Student: What is the target, and where is its site?

Tutor: It is a bacterial DUF3010 domain-containing protein. The site centres on a glycine-rich loop carrying an asparagine and a phenylalanine, with basic residues nearby.

Student: The target sequence is MNICGIELKANQTILAVQIDGEYKDLKTKKITLEDDEKQESIRSYCNDLLVFLTQNDIEQVYIKKRAKKGNFAGGAVTFKMESLIQLNPKCTVDLVSAQAMGSFERKNSIEYPEALNKYQEQAYLTILTSK

The starting minibinder, our first template, is SKEMMKLAKQLVKAGRKRDPKAILKILKEMFPSYAEEENTKNFFKKLVSAFKKGKRKEAIAILKDALKDEIPVSQKKALKYIIDKLKQ

The two are predicted to dock like this:
Amino acid sequence: MNICGIELKANQTILAVQIDGEYKDLKTKKITLEDDEKQESIRSYCNDLLVFLTQNDIEQVYIKKRAKKGNFAGGAVTFKMESLIQLNPKCTVDLVSAQAMGSFERKNSIEYPEALNKYQEQAYLTILTSK
Amino acid sequence: SKEMMKLAKQLVKAGRKRDPKAILKILKEMFPSYAEEENTKNFFKKLVSAFKKGKRKEAIAILKDALKDEIPVSQKKALKYIIDKLKQ
């Protein structure tokens, strides 16, 4: 089972991949939407995403859900990327609430893989929370 | 978490010293997943300004508004701790 966890942060899609329950240390750890006001930039982002999902045989994507309103709302670009990921023709996408992720962290001792970068931990946590 | 409560205690100390650079640094460490988002930057700016000016009631109001957001429980507990210390 090839699973990709995602955290959307500013204009970056942060990736963490788990294959058969184990973190896979891929070279590609981020995909950037360079300019969300340029059609060619959006198309390039979508192509990079599809290539990534296809090359790694991803079956399921989890995205950390962001609030649309309030002091901790996601930025507009993050929601554009979220929608573009949900439209992918390859695999299933589900949103994971910050509340569920926090609850999982409180109830479990988590040792993140040594090869996982600290900035990928939230992306990886979406996978752990969804098991 | 223990780290989140440690940061909350540090924020209270930095606020008492009216040290805007320290306050901002601690806020970014308390909310690392949100720190680059515009609404969160605005929240940081408002809170830093209130602390810098010694406007304790304004800082409490800003923090109470943040409690209405859907964020993890550990971060909410930290905000509640800071509010309680500011009321003292």

Tutor: Nothing here is measured: all structures and binding effects are computed.

Student: Binder D65 hydrogen-bonds to target N71. Is D65E an upgrade?

Tutor: No, more of a sidegrade in the predictions. The longer glutamate only grazes N71, so that bond seems dispensable. The template stays.

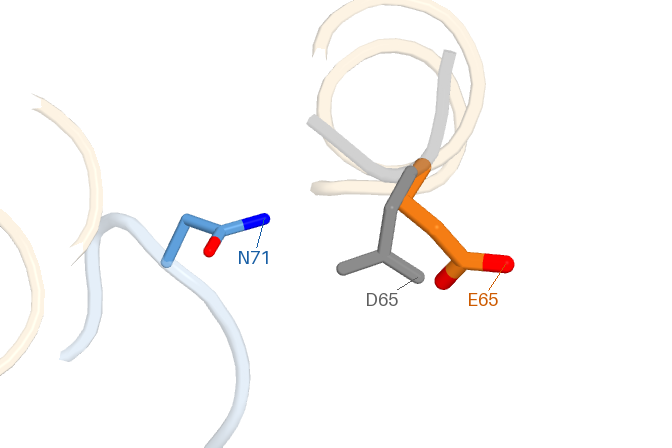
D65E near target N71, with old side chains gray, new ones orange and target residues blue. Each close-up shows one of several predicted models, with close polar atoms joined by dashes; the text counts only contacts that most of the models share.

Student: Binder Y34 rests on target F72, E37 pairs with target R66 and meets G74 and G75, and N39 contacts target G70 and N71. Would Y34V/E37M/N39M leave binding unaffected?

Tutor: No, predicted binding would drop sharply, with no reliable placement of the binder. An aromatic ring, a charge and a polar amide disappear together, so none can be singled out.

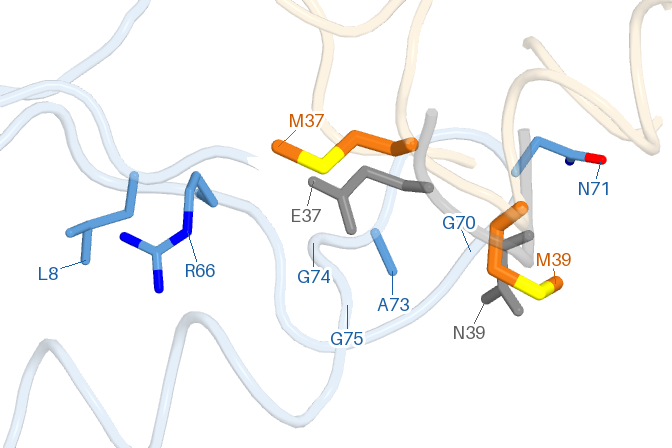
E37M and N39M near target R66, G70, N71 and G75.

Student: Binder S33's backbone hydrogen-bonds to target R66. Is binding preserved in S33D/E37D/N39P, which also changes those E37 and N39 contacts?

Tutor: Preserved and improved, as modelled, so this becomes the template. D37 keeps the R66 salt bridge and bonds to target A10's backbone instead of G75's. P39 lies against target A73 and G74, and binder D69 gains a bond to target F72's backbone. That apparently outweighs D33 approaching the like-charged target E7 and binder V73 leaving target R106, though the credit can't be divided.

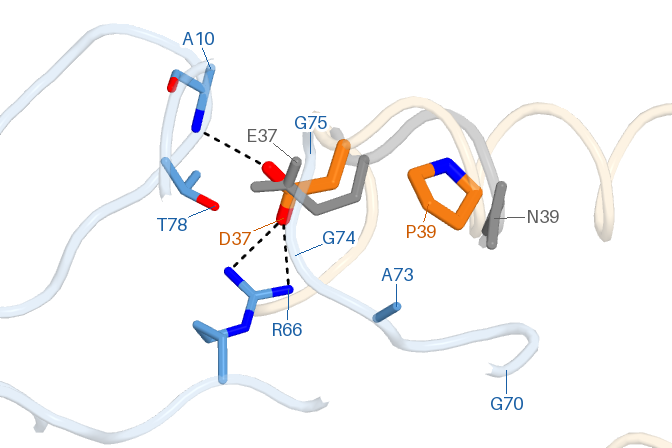
E37D and N39P near target A10, R66, A73 and G74.

Student: Binder F31 touches target F72, P39 sits on target A73 and G74, and D69 lies along target G70 to F72, bonding to the backbone. Is F31G/P39Y/D69Q an upgrade?

Tutor: No, a large predicted downgrade, without a trustworthy pose. Losing a ring, adding bulk beside the loop or neutralizing the aspartate could each contribute.

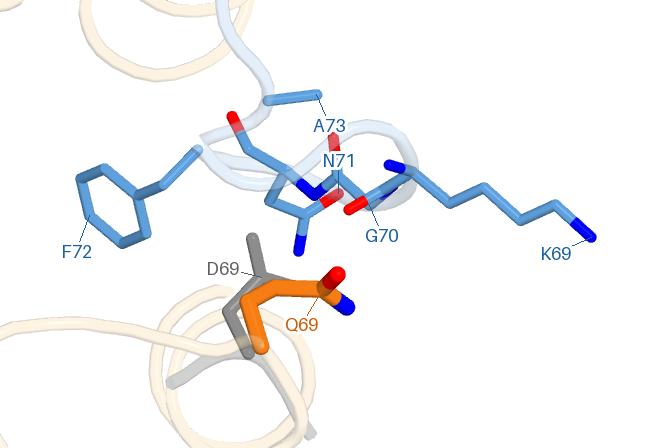
D69Q near target G70, N71 and F72.

Student: Binder I23, in the second helix, has no lasting target contact. Is it true that I23A would leave binding unaffected?

Tutor: Yes, essentially unaffected in the computation. Alanine also stays off the interface, which probably explains it. The template is unchanged.

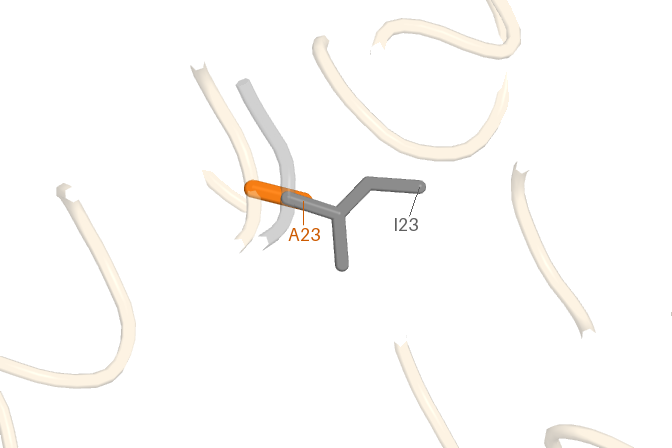
I23A, with no target residue close enough to draw.

Student: Binder D69, in a loop, hydrogen-bonds to the backbone of target N71 and F72. Is binding preserved with D69N?

Tutor: No, it's predicted to be reduced. Asparagine bonds to N71 but misses F72's backbone, and binder D65 releases N71. The shape is similar, so the charged carboxylate may be the better partner for backbone NH groups.

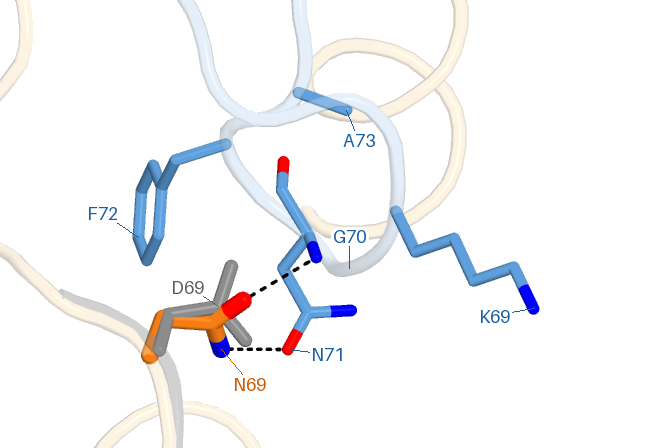
D69N near target G70, N71 and F72.

Student: Is D69S an upgrade on that backbone-bonding aspartate?

Tutor: No, a predicted downgrade. Serine only rests against target F72, and binder D65 again loses its bond. It is probably too short to replace the carboxylate.

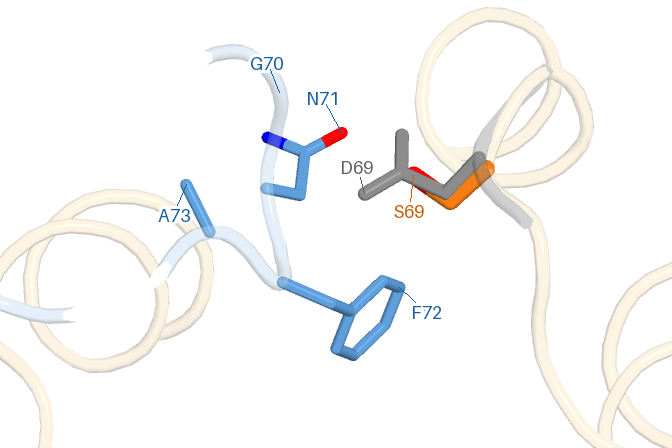
D69S near target N71, F72 and A73.

Student: Would D69Y, putting a ring where the aspartate meets the target loop, leave binding unaffected?

Tutor: No, modelled binding would drop steeply. Tyrosine leans on target K69 and G70, while the backbone bonds and binder D65's bond vanish. Bulk seems a poor substitute for a compact acceptor.

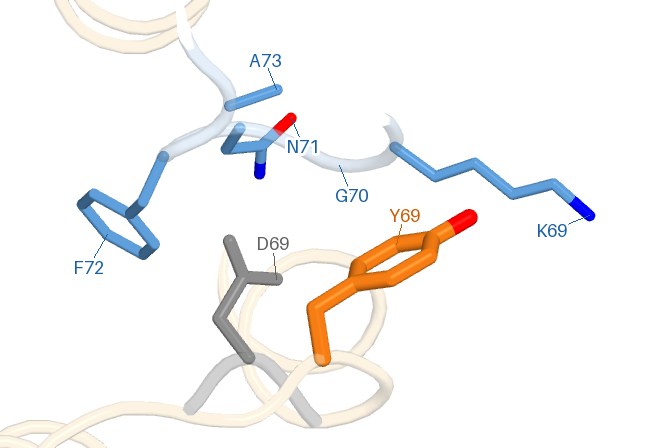
D69Y near target K69, G70 and N71.

Student: Binder T40 bonds to target N71's backbone and touches F72, A66 brushes both, and binder I71 contacts F72. Is binding preserved in T40I/A66K/I71R?

Tutor: No, it's greatly reduced in the prediction, and no dependable pose emerges. Losing a hydroxyl and crowding positive charges around the phenylalanine are plausible causes, but they aren't separable.

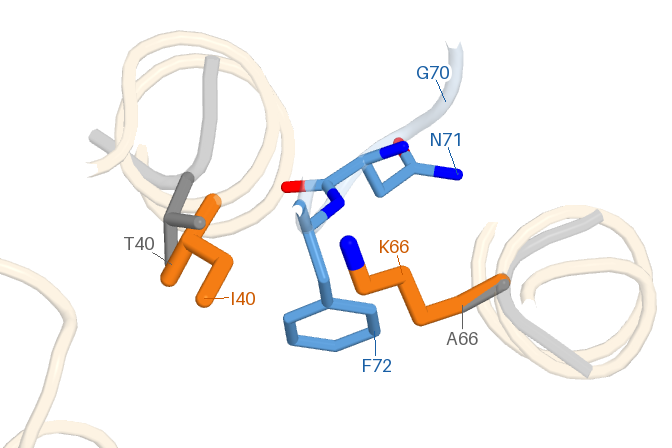
T40I and A66K, laid onto the earlier pose, near target N71 and F72.

Student: Binder A66, in the fourth helix, only skims target N71 and F72. Is A66I an upgrade?

Tutor: No, a large computed downgrade. Isoleucine does press on both, and binder Y34 reaches target R66, but binder T40 loses F72 and D69 loses its bond to F72's backbone. The branched side chain probably displaces the loop from a snug fit.

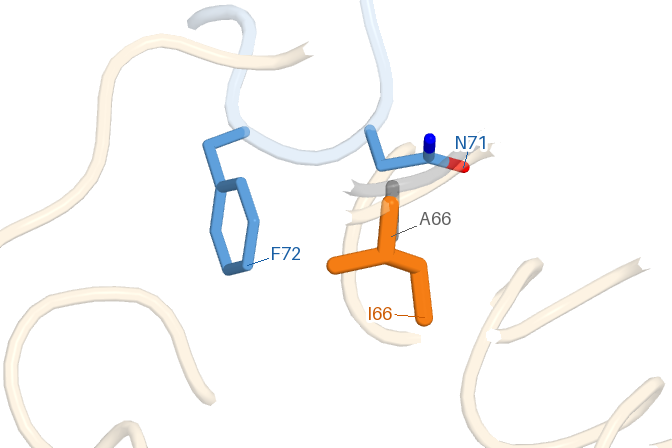
A66I near target N71 and F72.

Student: Binder D65 still bonds to target N71 in this template. Would D65E leave binding unaffected here?

Tutor: Yes, essentially unaffected, the model says. Glutamate again hardly reaches N71, suggesting this bond matters little. The template keeps D65.

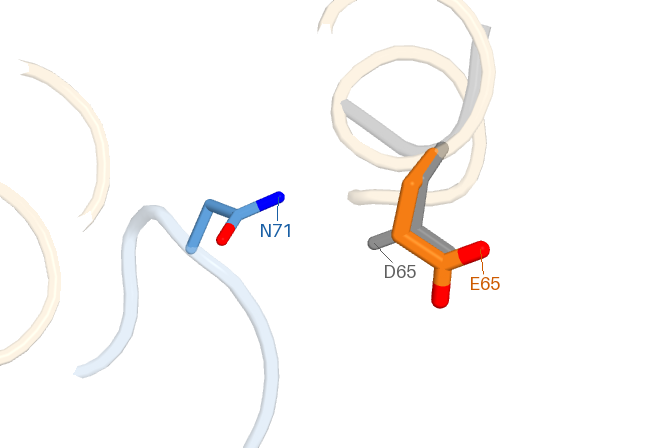
D65E beside target N71.

Student: Binder D33 is near target E7, Y34 rests on target F72, and A66 skims N71 and F72. Is binding preserved in D33E/Y34L/A66G?

Tutor: No, predicted binding is much reduced. E33, still near E7, forms a salt bridge with target K64 and touches Q122. L34 and G66 keep similar contacts. Binder D65 gains a backbone bond to N71, while T40 loses a bond there. The contacts hardly explain so large a fall, though losing the ring or loosening a helix with glycine might.

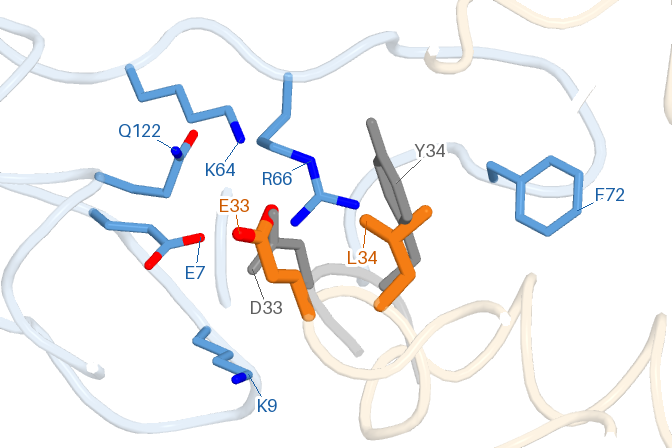
D33E and Y34L near target E7, K64, F72 and Q122.

Student: Binder E36, in a loop, lightly touches target K9 and A10. Is E36I an upgrade?

Tutor: No, a modelled downgrade. Isoleucine settles on A10, but binder D37 and D69 lose their bonds to the backbone of target A10 and F72 respectively, and P39 leaves target G74. One greasy contact seems to shift its neighbours out of register.

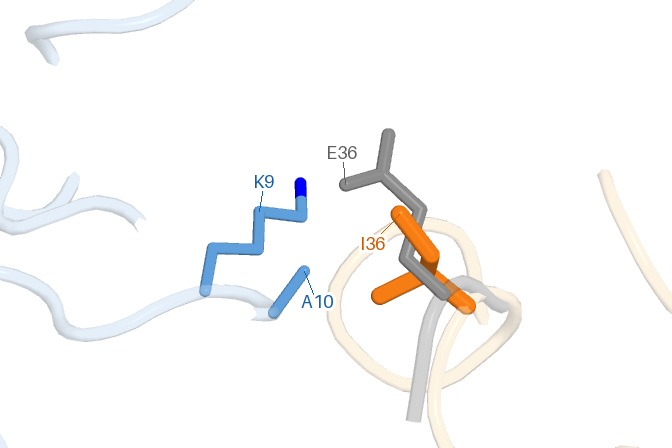
E36I near target K9 and A10.

Student: Binder F43 lies on target N71 and F72, D65 bonds to N71, and D69 holds the loop's backbone. Would F43W/D65E/D69L leave binding unaffected?

Tutor: No, predicted binding would drop heavily, with no credible pose. D65E alone is neutral, so suspicion falls on the larger ring and on leucine, whose side chain cannot hydrogen-bond.

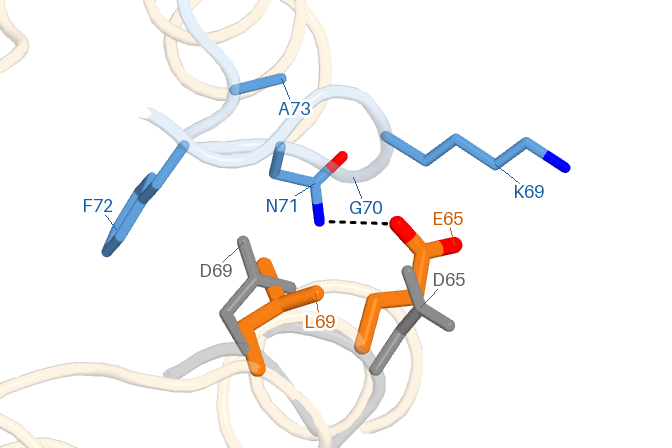
D69L and D65E near target G70, N71 and F72.

Student: Binder D37 pairs with target R66, bonds to A10's backbone and touches G74. Is binding preserved with D37E?

Tutor: Preserved and improved in the predictions, making this the template. Glutamate keeps those contacts, lies against R66 and also bonds to target G75's backbone, while binder D33's backbone bonds to R66. The extra carbon probably lets it span both target loops.

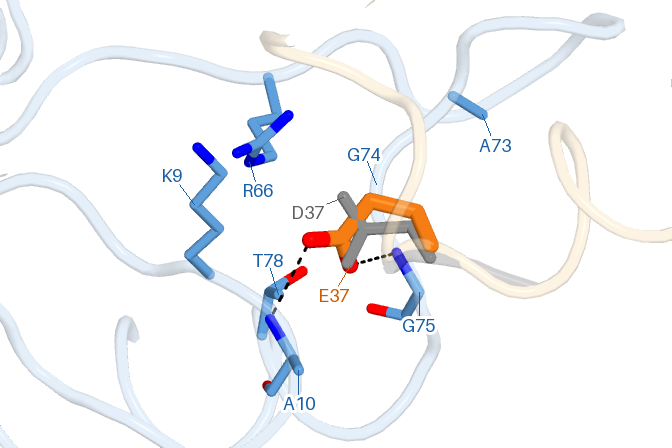
D37E near target A10, R66, G74 and G75.

Student: Binder P39 sits on target A73 and G74, S49 has no persistent contact, and D69 bonds to target N71 and F72. Is P39N/S49E/D69E an upgrade?

Tutor: No, a large predicted downgrade. N39 returns to target G70 and N71, E49 stays clear, and E69 keeps the aspartate's contacts. Binder A66 meets F72, and D65 releases N71. Losing proline's fit or lengthening the acid may matter, but the contacts don't settle it.

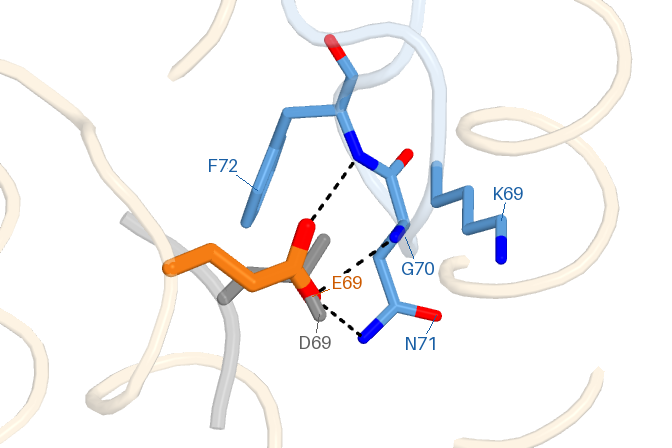
D69E near target G70, N71 and F72.

Student: Which design is best overall?

Tutor: The one carrying S33D/N39P, with E37 restored, whose predicted binding is far better than the start's: SKEMMKLAKQLVKAGRKRDPKAILKILKEMFPDYAEEEPTKNFFKKLVSAFKKGKRKEAIAILKDALKDEIPVSQKKALKYIIDKLKQ

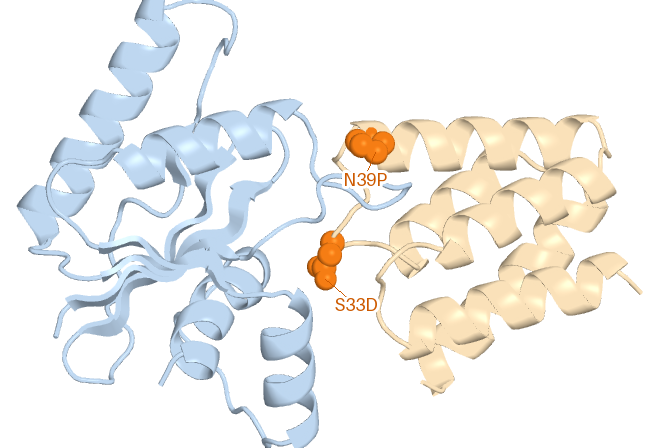
The final complex, with the target pale blue, the binder pale orange and side chains differing from the start as orange spheres.

Student: What does this target want from a binder?

Tutor: The predictions favor surrounding target F72 with binder F31, Y34, F43 and I71, while T40 bonds to target N71's backbone, although these positions are changed only in combinations. They favor aspartate at binder 69 for the loop's backbone, and glutamate at 37 to pair with target R66 and reach A10 and G75. Proline at 39, against target A73 and G74, appears helpful, but its effect is never separated from D33's. Binder 65 accepts either acid, and 23 tolerates alanine. They disfavor uncharged replacements at binder 69, bulk in place of A66, and isoleucine for E36: extra packing seems not to pay when it costs hydrogen bonds to the target's backbone.